The starting design is a 94-residue minibinder whose two helices, joined by a loop, lie against a largely hydrophobic surface of Dnd system-associated protein 4 from Cyanobacterium.

Target sequence: MVSRIRIDQNKALFVQSLIGNKDNPEGVFETYADIVAFAAAVGKKYDCRLPLEHISQEPSPISLDVFISRGYDLLMDILAITTMEDVQCLAGEGQKKDEQRIIIFEEYANGGLSYLQEQLVGAIDYQERILLLLNQERYNNNPVHEFDLSRFL

Starting binder sequence: SKKIKKLKKQLKLLIKIDDKGIKQVKEGKKALEDLLKGFKKGKPFSYEEIKDLIALIVQGLIDELRKVIEKVIKELKEEKKKEDKKDKKDKKDD

Folding the sequences together gives this model.
């Protein structure tokens, strides 16, 4: 069975509008996989998780391997671990752990697409609006600190 | 014991994810700064830029990830303590 990441049909036109190409020079993303991964991060950040109702055929479901090859598996792991609040998803020796991680990822992507759609209402330049939203969330003074494990020895 | 080995494997994987997450957040701050300087050029984000920006968006989840790491460490300490009590009891009985 080939694992795939699906997109809700009611987001299909919005997702297509975000792809940058010669027919859409205002698009902000190169591929559907990039949009889905970005939306999943946004969905988790703003606590927007929505089940899929109908599966889009354009964009069609995307192979999990595409996301892994682009390094989005780090995001998928963090989303699964923090959503389940349990390490058992990491014990997946021969188990169907991909199914749980895919569902979490898809649903946060679906919620994140709804959030992005609302945030981009009335925007002339989607890329600029997205960057301004991210700049509001930036922490200029202190990065995430190293994890100090010595306090547990 | 078999349980201690499982917990150590889980801990190793979680620490690796934390290390990658911190590194990616640093890259994300640089990526955002660079994009803000040139955001009027109208080029789509590359997948490398998206990966960097994603890390910035979810950097707060590192704190949640670390709560899971702490839970695993605590469980590992409790299992080691059980083995130490068994070993110490055997010494006192001889």
């Amino acid at each position: 069975m080939v694992s795939r990441i699906r997109i809700d049909q009611n987001k299909a036109l919005f997702v297509q509008s975000l792809i940058g190409n010669k027919d859409n020079p205002e698009g902000v993303f190169e591929t559907y996989a990039d949009i889905v991964a970005f939306a999943a991060a946004v969905g988790k950040k703003y606590d927007c998780r929505l089940p899929l109702e109908h599966i889009s055929q354009e964009p069609s479901p995307i192979s999990l391997d595409v996301f892994i090859s682009r390094g989005y598996d780090l995001l998928m792991d963090i989303l699964a671990i923090t959503t389940m609040e349990d390490v058992q998803c990491l014990a997946g020796e021969g188990q169907k752990k991909d199914e749980q991680r895919i569902i979490i990822f898809e649903e946060y992507a679906n919620g994140g697409l709804s959030y992005l759609q609302e945030q981009l209402v009335g925007a002339i330049d989607y890329q600029e609006r997205i960057l301004l939203l991210l700049n509001q969330e930036r922490y200029n003074n202190n990065p995430v600190h190293e994890f100090d494990l010595s306090r547990f020895l | 014991s078999k349980k201690i080995k499982k917990l150590k494997k889980q801990l190793k994987l979680l620490i690796k994810i934390d290390d990658k997450g911190i590194k990616q957040v640093k890259e994300g701050k640089k990526a955002l700064e660079d994009l803000l300087k040139g955001f009027k050029k109208g080029k789509p984000f590359s997948y490398e830029e998206i990966k960097d920006l994603i890390a910035l968006i979810v950097q707060g989840l590192i704190d949640e990830l670390r709560k899971v790491i702490e839970k695993v460490i605590k469980e590992l300490k409790e299992e080691k303590k059980k083995e130490d009590k068994k070993d110490k009891k055997d010494k006192k009985d001889d």

The binder's second helix sets Ile50, Ile54 and Ile57 around target Phe38, while its loop hydrogen-bonds to target Val28 and Gln127. Both helices also meet the target's C-terminal tail, including Phe147. All structures and binding effects described here are computational predictions, not measurements.

## Candidate 1: I57A+E64D

In the binder's second helix, Ile57 contacts target Phe38, Ala41, Val42, Lys45 and Leu134, and Glu64 rests on target Thr82. The pair is computed to be strongly unfavorable and is discarded. Asp64 keeps its contact, but Ala57 hardly reaches the target and the binder shifts. Lost hydrophobic packing with nothing to replace it is a plausible cause, though neither substitution is tested alone.

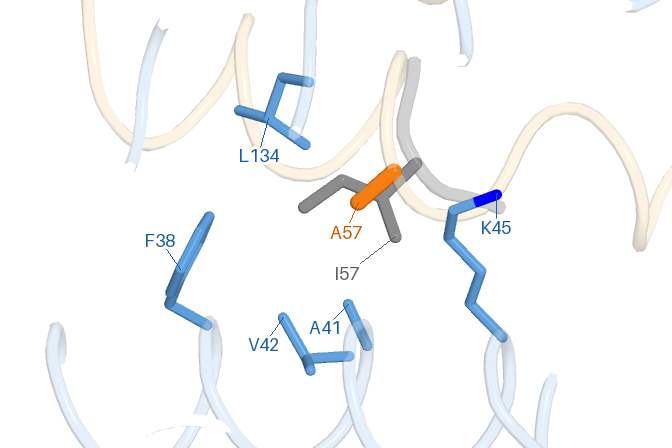
I57A beside target Phe38, Val42 and Leu134, with the old side chain gray, the new one orange and target residues blue. The close-ups each come from a single predicted structure, whose polar contacts are dashed; the discussion ignores those that don't recur across predictions.

## Candidate 2: K26R+P44A

Binder Lys26, in the first helix, has no stable contact, while Pro44 in the loop touches target Val28, Phe29 and Glu30. The computed effect is neutral, so the working design stands. Ala44 retains only target Phe29, and Arg26 grazes target Glu146. The proline ring's broader contact appears dispensable.

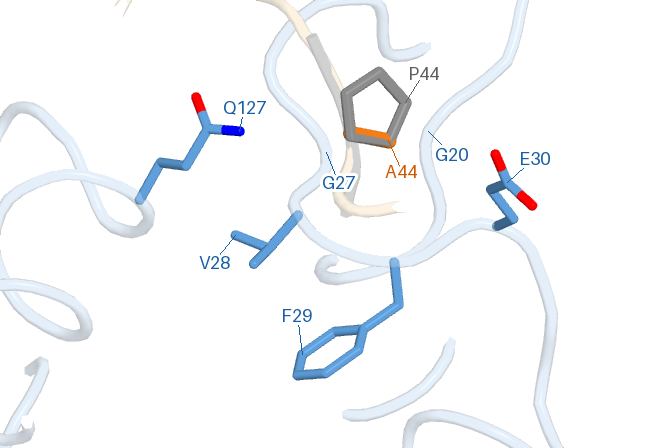
P44A beside target Val28, Phe29 and Glu30.

## Candidate 3: R66Y+I69Q

Second-helix residues Arg66 and Ile69 both touch target Phe147, and the arginine hydrogen-bonds to the backbone of target His145. This candidate is computed to be unfavorable and is dropped. Tyr66 lies against that histidine without the bond, and Gln69 has no lasting contact. Poorer coverage of target Phe147 may be responsible, although binder Leu11 now reaches it.

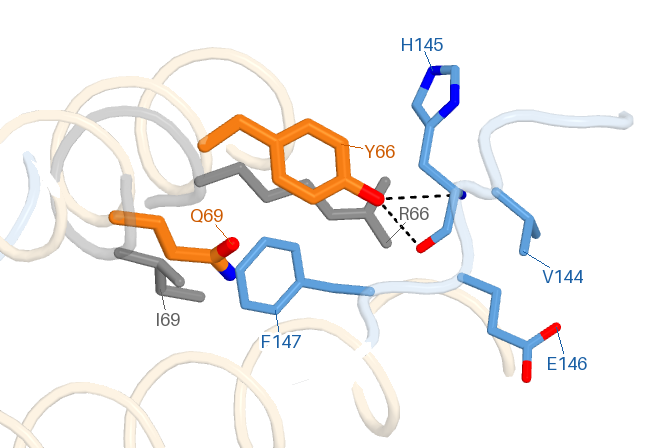
R66Y+I69Q beside target His145 and Phe147.

## Candidate 4: I54A+R66K

Binder Ile54 sits among target Ala37, Phe38, Ala41, Tyr72 and Leu75, while binder Arg66 holds the tail. Computed to be strongly unfavorable, the pair is rejected. The variant cannot be placed reliably, so its contacts are unknown. Alanine may leave a hydrophobic pocket underfilled with no added packing elsewhere, but the lysine could also contribute.

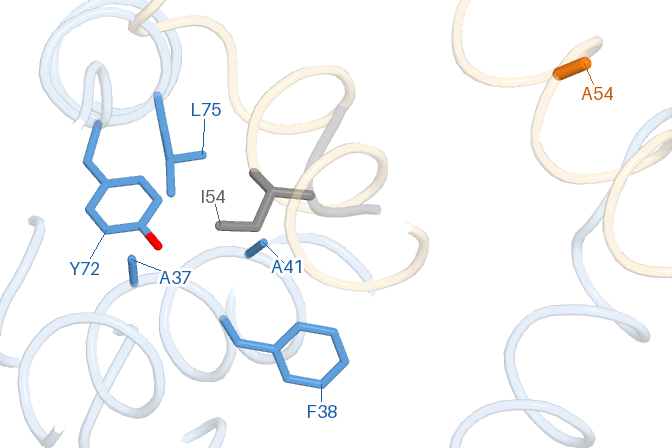
I54A, laid onto the working design's pose, among target Phe38, Tyr72 and Leu75.

## Candidate 5: Q10V+I15L

On the binder's first helix, Gln10 touches target Val87, and Ile15 touches target Phe147 and Leu149. Together the substitutions are computed to be strongly unfavorable, and neither is kept. No dependable binding arrangement emerges, so contacts cannot explain why these modest changes cost so much.

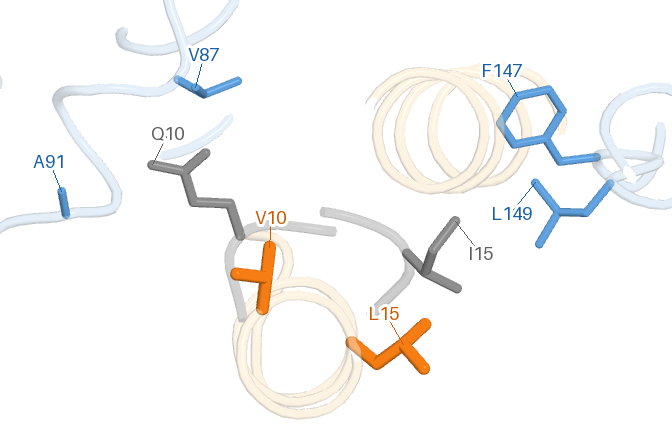
Q10V+I15L, laid onto the working design's pose, near target Val87, Phe147 and Leu149.

## Candidate 6: L13A+D18E

First-helix residues Leu13 and Asp18 only brush target Leu90 and Phe147, respectively. The change is computed to be neutral and is not adopted. Ala13 keeps its faint contact and Glu18 has no persistent one, suggesting that both positions are peripheral.

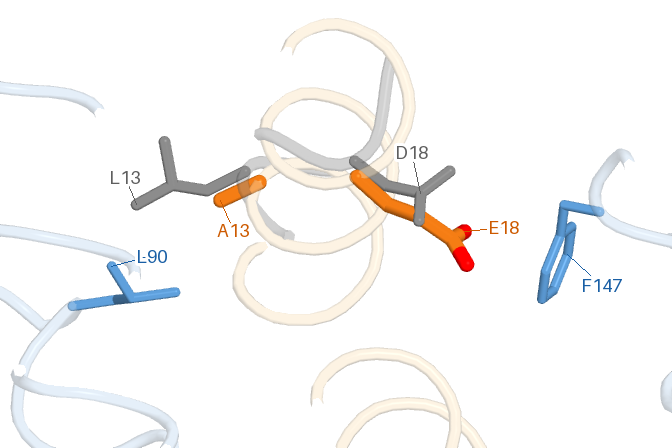
L13A+D18E near target Leu90 and Phe147.

## Candidate 7: Y47A+I50T

Early in the binder's second helix, Tyr47 leans on target Arg70, and Ile50 meets target Phe29, Asp34, Phe38 and Tyr72. This pair is computed to be favorable, and both substitutions enter the working design.

Thr50 keeps all four partners, while Ala47 only skims the surface. Binder Phe45 gains contact with target Phe29, and binder Ile17 with target Leu90. Threonine is branched like isoleucine but carries a hydroxyl, which may better suit a site that mixes aromatic rings with an aspartate. Removing the bulky tyrosine may also let the adjacent loop settle. The two contributions cannot be separated.

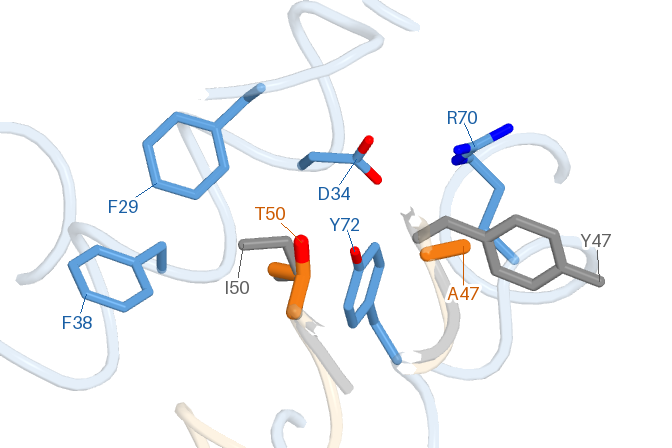
Y47A+I50T among target Phe29, Asp34, Phe38, Arg70 and Tyr72.

## Candidate 8: R66F+E70I

In the working design, Arg66 bonds to the backbone of target His145, and both it and binder Glu70 touch target Phe147. The result is computed to be neutral, leaving the working design unchanged. Phe66 spreads over target His145, Phe147 and Leu149, while binder Ile69 and Ile70 lack steady contact with Phe147. Aromatic packing may offset these losses and the missing hydrogen bond.

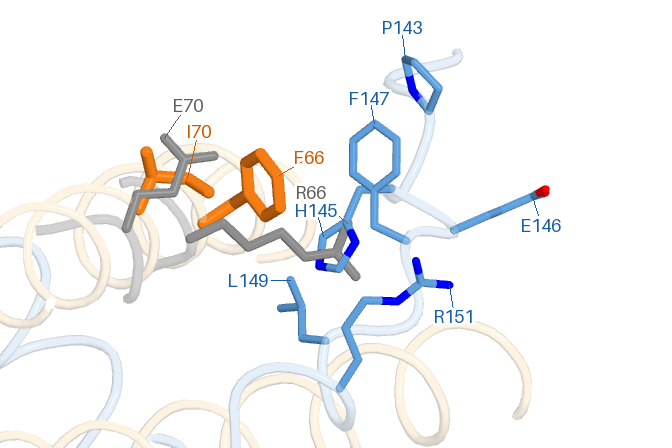
R66F+E70I beside target His145, Phe147 and Leu149.

## Candidate 9: Q59E+R66V

Gln59, in the binder's second helix, lightly touches target Asn141 and Pro143, just before the stretch held by binder Arg66. This combination is computed to be neutral and is set aside. Glu59 meets target Val144, and Val66 meets target His145. The arginine's hydrogen bond again seems optional, which casts suspicion on I69Q in candidate 3.

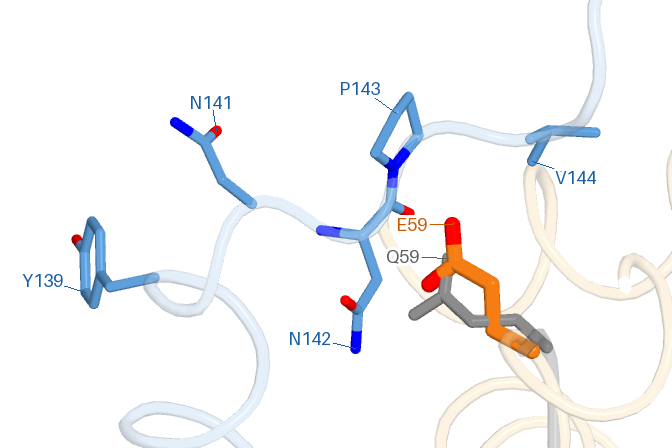
Q59E near target Asn141, Pro143 and Val144.

## Candidate 10: L56Y+I57A

Binder Leu56 has no stable contact, whereas its neighbor Ile57 fills the site between target Phe38, Val42 and Leu134. Replacing both is computed to be neutral, and the working design stays. Ala57 again makes only faint contacts, but Tyr56 now covers target Leu134 and binder Leu53 reaches target Phe38. These may compensate for the lost isoleucine, although the comparison with candidate 1 also involves a different background and the absence of E64D.

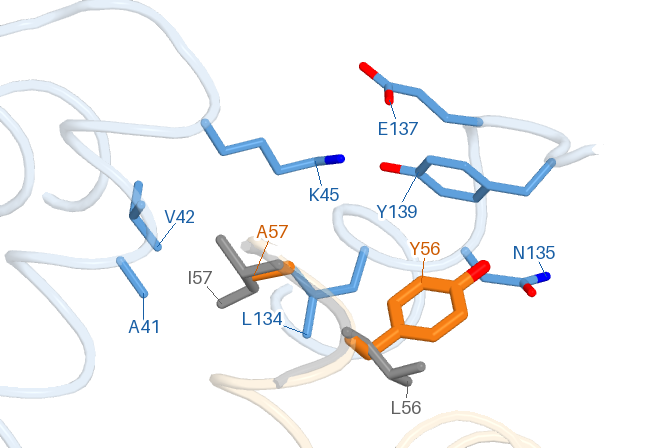
L56Y+I57A beside target Ala41, Lys45 and Leu134.

## Candidate 11: L32V+L35M

Late in the binder's first helix, Leu32 touches target Leu134, and Leu35 touches target Leu131. The outcome is computed to be neutral, so neither substitution is retained. Val32 lies against target Arg138 instead, and Met35 keeps the same partner. This patch seems to accept different nonpolar shapes.

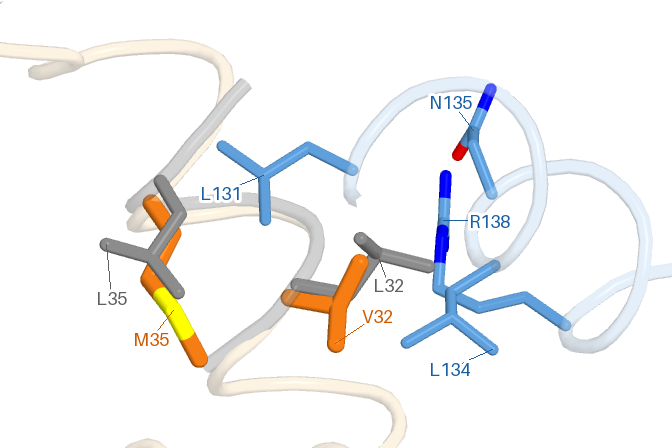
L32V+L35M beside target Leu131, Leu134 and Arg138.

## Candidate 12: G21F+I54A

Gly21, in the binder's first helix, scarcely reaches target Leu74, while binder Ile54 occupies the pocket lined by target Phe38, Tyr72 and Leu75. The candidate is computed to be favorable and becomes the working design.

Phe21 now rests on target Ile78, while Ala54 only grazes target Ala41 and Leu75. Binder Ile15, Gln24 and Leu61 gain contacts with target Phe147, Leu74 and Thr82, respectively. Since I54A was also part of the strongly unfavorable candidate 4, its effect may depend on its partner. The new ring plausibly buries enough hydrophobic surface to make up for the smaller residue, and alanine may allow the helices to reseat. Neither is tested alone.

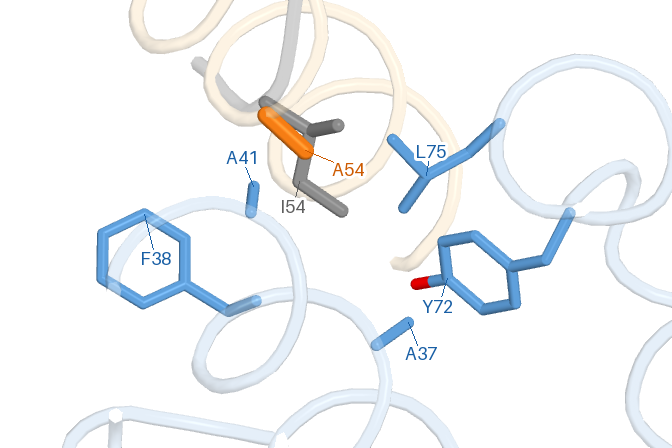
I54A among target Phe38, Ala41, Tyr72 and Leu75.

## Candidate 13: L32N+E33D

Binder Leu32 now contacts target Leu134 and Arg138, and binder Glu33 brushes that arginine. Computed to be neutral, the pair is not carried forward. Asn32 hydrogen-bonds to the backbone of target Leu131 and Asn135, and Asp33 forms a salt bridge with target Arg138. These bonds may only repay the lost packing and the cost of stripping water from polar groups.

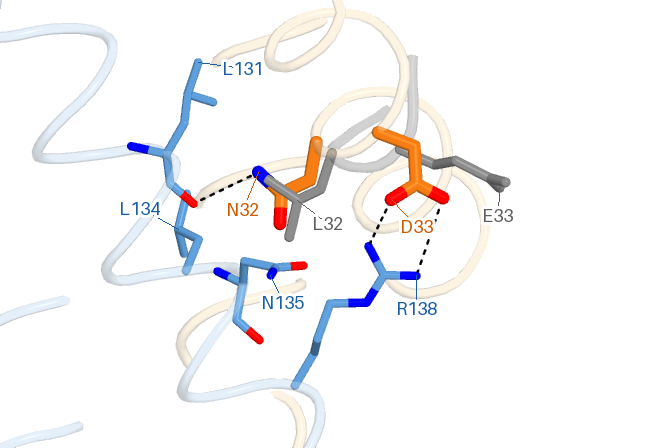
L32N+E33D beside target Leu131, Asn135 and Arg138.

## Candidate 14: I15A+I73K

Binder Ile15 touches Phe147 and Leu149 in the target's tail, and binder Ile73 touches its Phe152. The substitutions are computed to be neutral and are left out. Neither new residue holds a contact, and binder Arg66 loses target Phe147. The tail may therefore contribute less than its contacts suggest, making lost packing there an incomplete explanation for candidates 3 and 5.

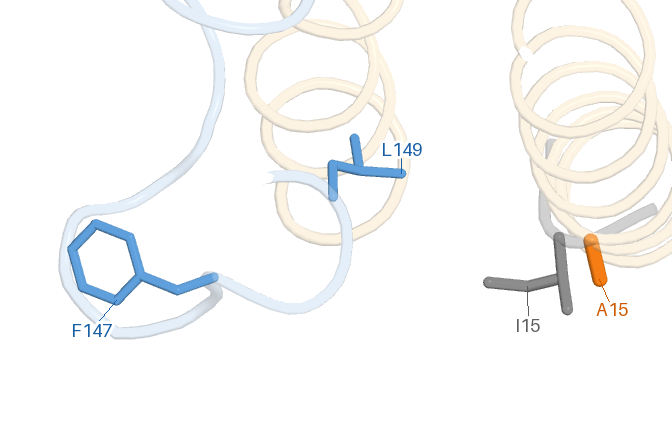
I15A beside target Phe147 and Leu149.

## Candidate 15: L32N+G60N

Binder Leu32 lies against target Leu134 and Arg138, while Gly60 in the second helix has no regular partner. This change is computed to be neutral, and the working design is retained. Asn32 bonds to the backbone of target Leu131 and touches target Leu134, and Asn60 just reaches target Lys45. Exchanging some packing for hydrogen bonding again looks like an even trade.

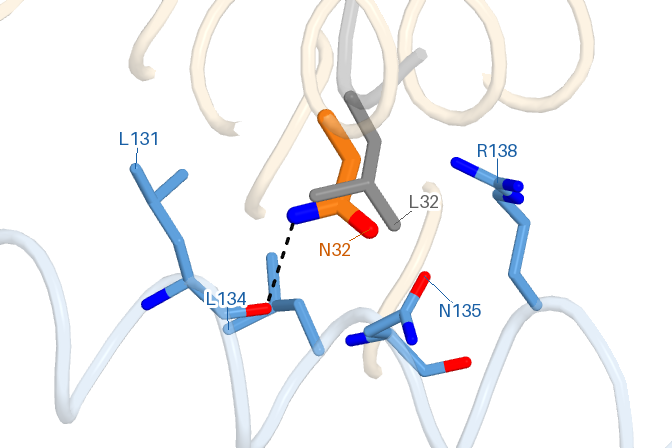
L32N beside target Leu131, Leu134 and Arg138.

## Candidate 16: F45L+L61A

In the binder's loop, Phe45 shares a backbone hydrogen bond with target Val28 and also contacts target Phe29, Gln127 and Leu131. Binder Leu61 meets target Lys44, Ile78 and Thr82. Shrinking both is computed to be neutral, and neither change is kept. Leu45 preserves the bond and its contacts with target Val28 and Phe29, while Ala61 largely withdraws. A new salt bridge from binder Glu64 to target Lys44 may help balance the losses.

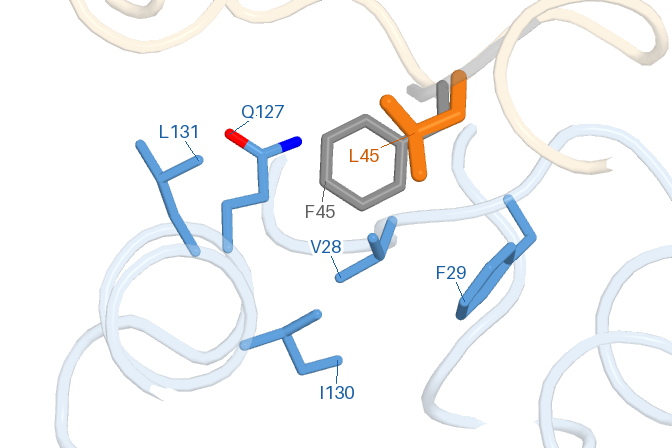
F45L beside target Val28, Phe29, Gln127 and Leu131.

## The resulting design

The best design overall carries G21F+Y47A+I50T+I54A, from candidates 7 and 12, and is computed to be favorable relative to the start.

Final binder sequence: SKKIKKLKKQLKLLIKIDDKFIKQVKEGKKALEDLLKGFKKGKPFSAEETKDLAALIVQGLIDELRKVIEKVIKELKEEKKKEDKKDKKDKKDD

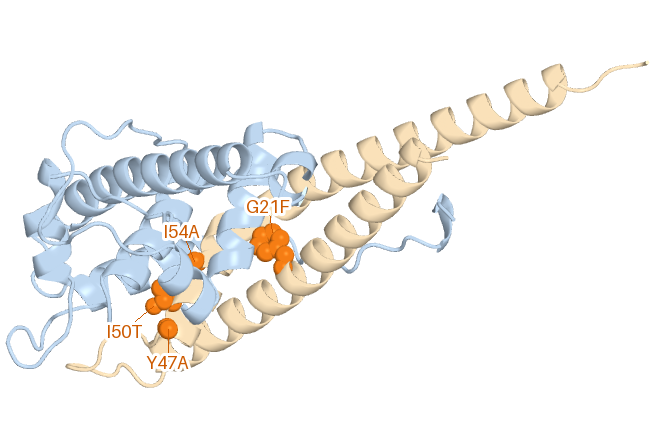
The final complex, with the target pale blue, the binder pale orange and the substituted side chains as orange spheres.

The predictions favor a binder that covers the target's hydrophobic helical surface around Phe38, Ala41, Ile78 and Leu134. Binder Ile57 and Leu61 supply much of this packing, joined by an aromatic residue at position 21 paired with alanine at 54. Near target Asp34, they favor a small residue at binder position 47 together with threonine at 50. Position 45 keeps its backbone bond to the target with either phenylalanine or leucine.

Binder positions 32 and 66 accept varied side chains, and extra polar bonds around position 32 bring no predicted gain. The predictions argue against shrinking position 54 or 57 without adding packing elsewhere, and against the pairs Q10V+I15L and R66Y+I69Q.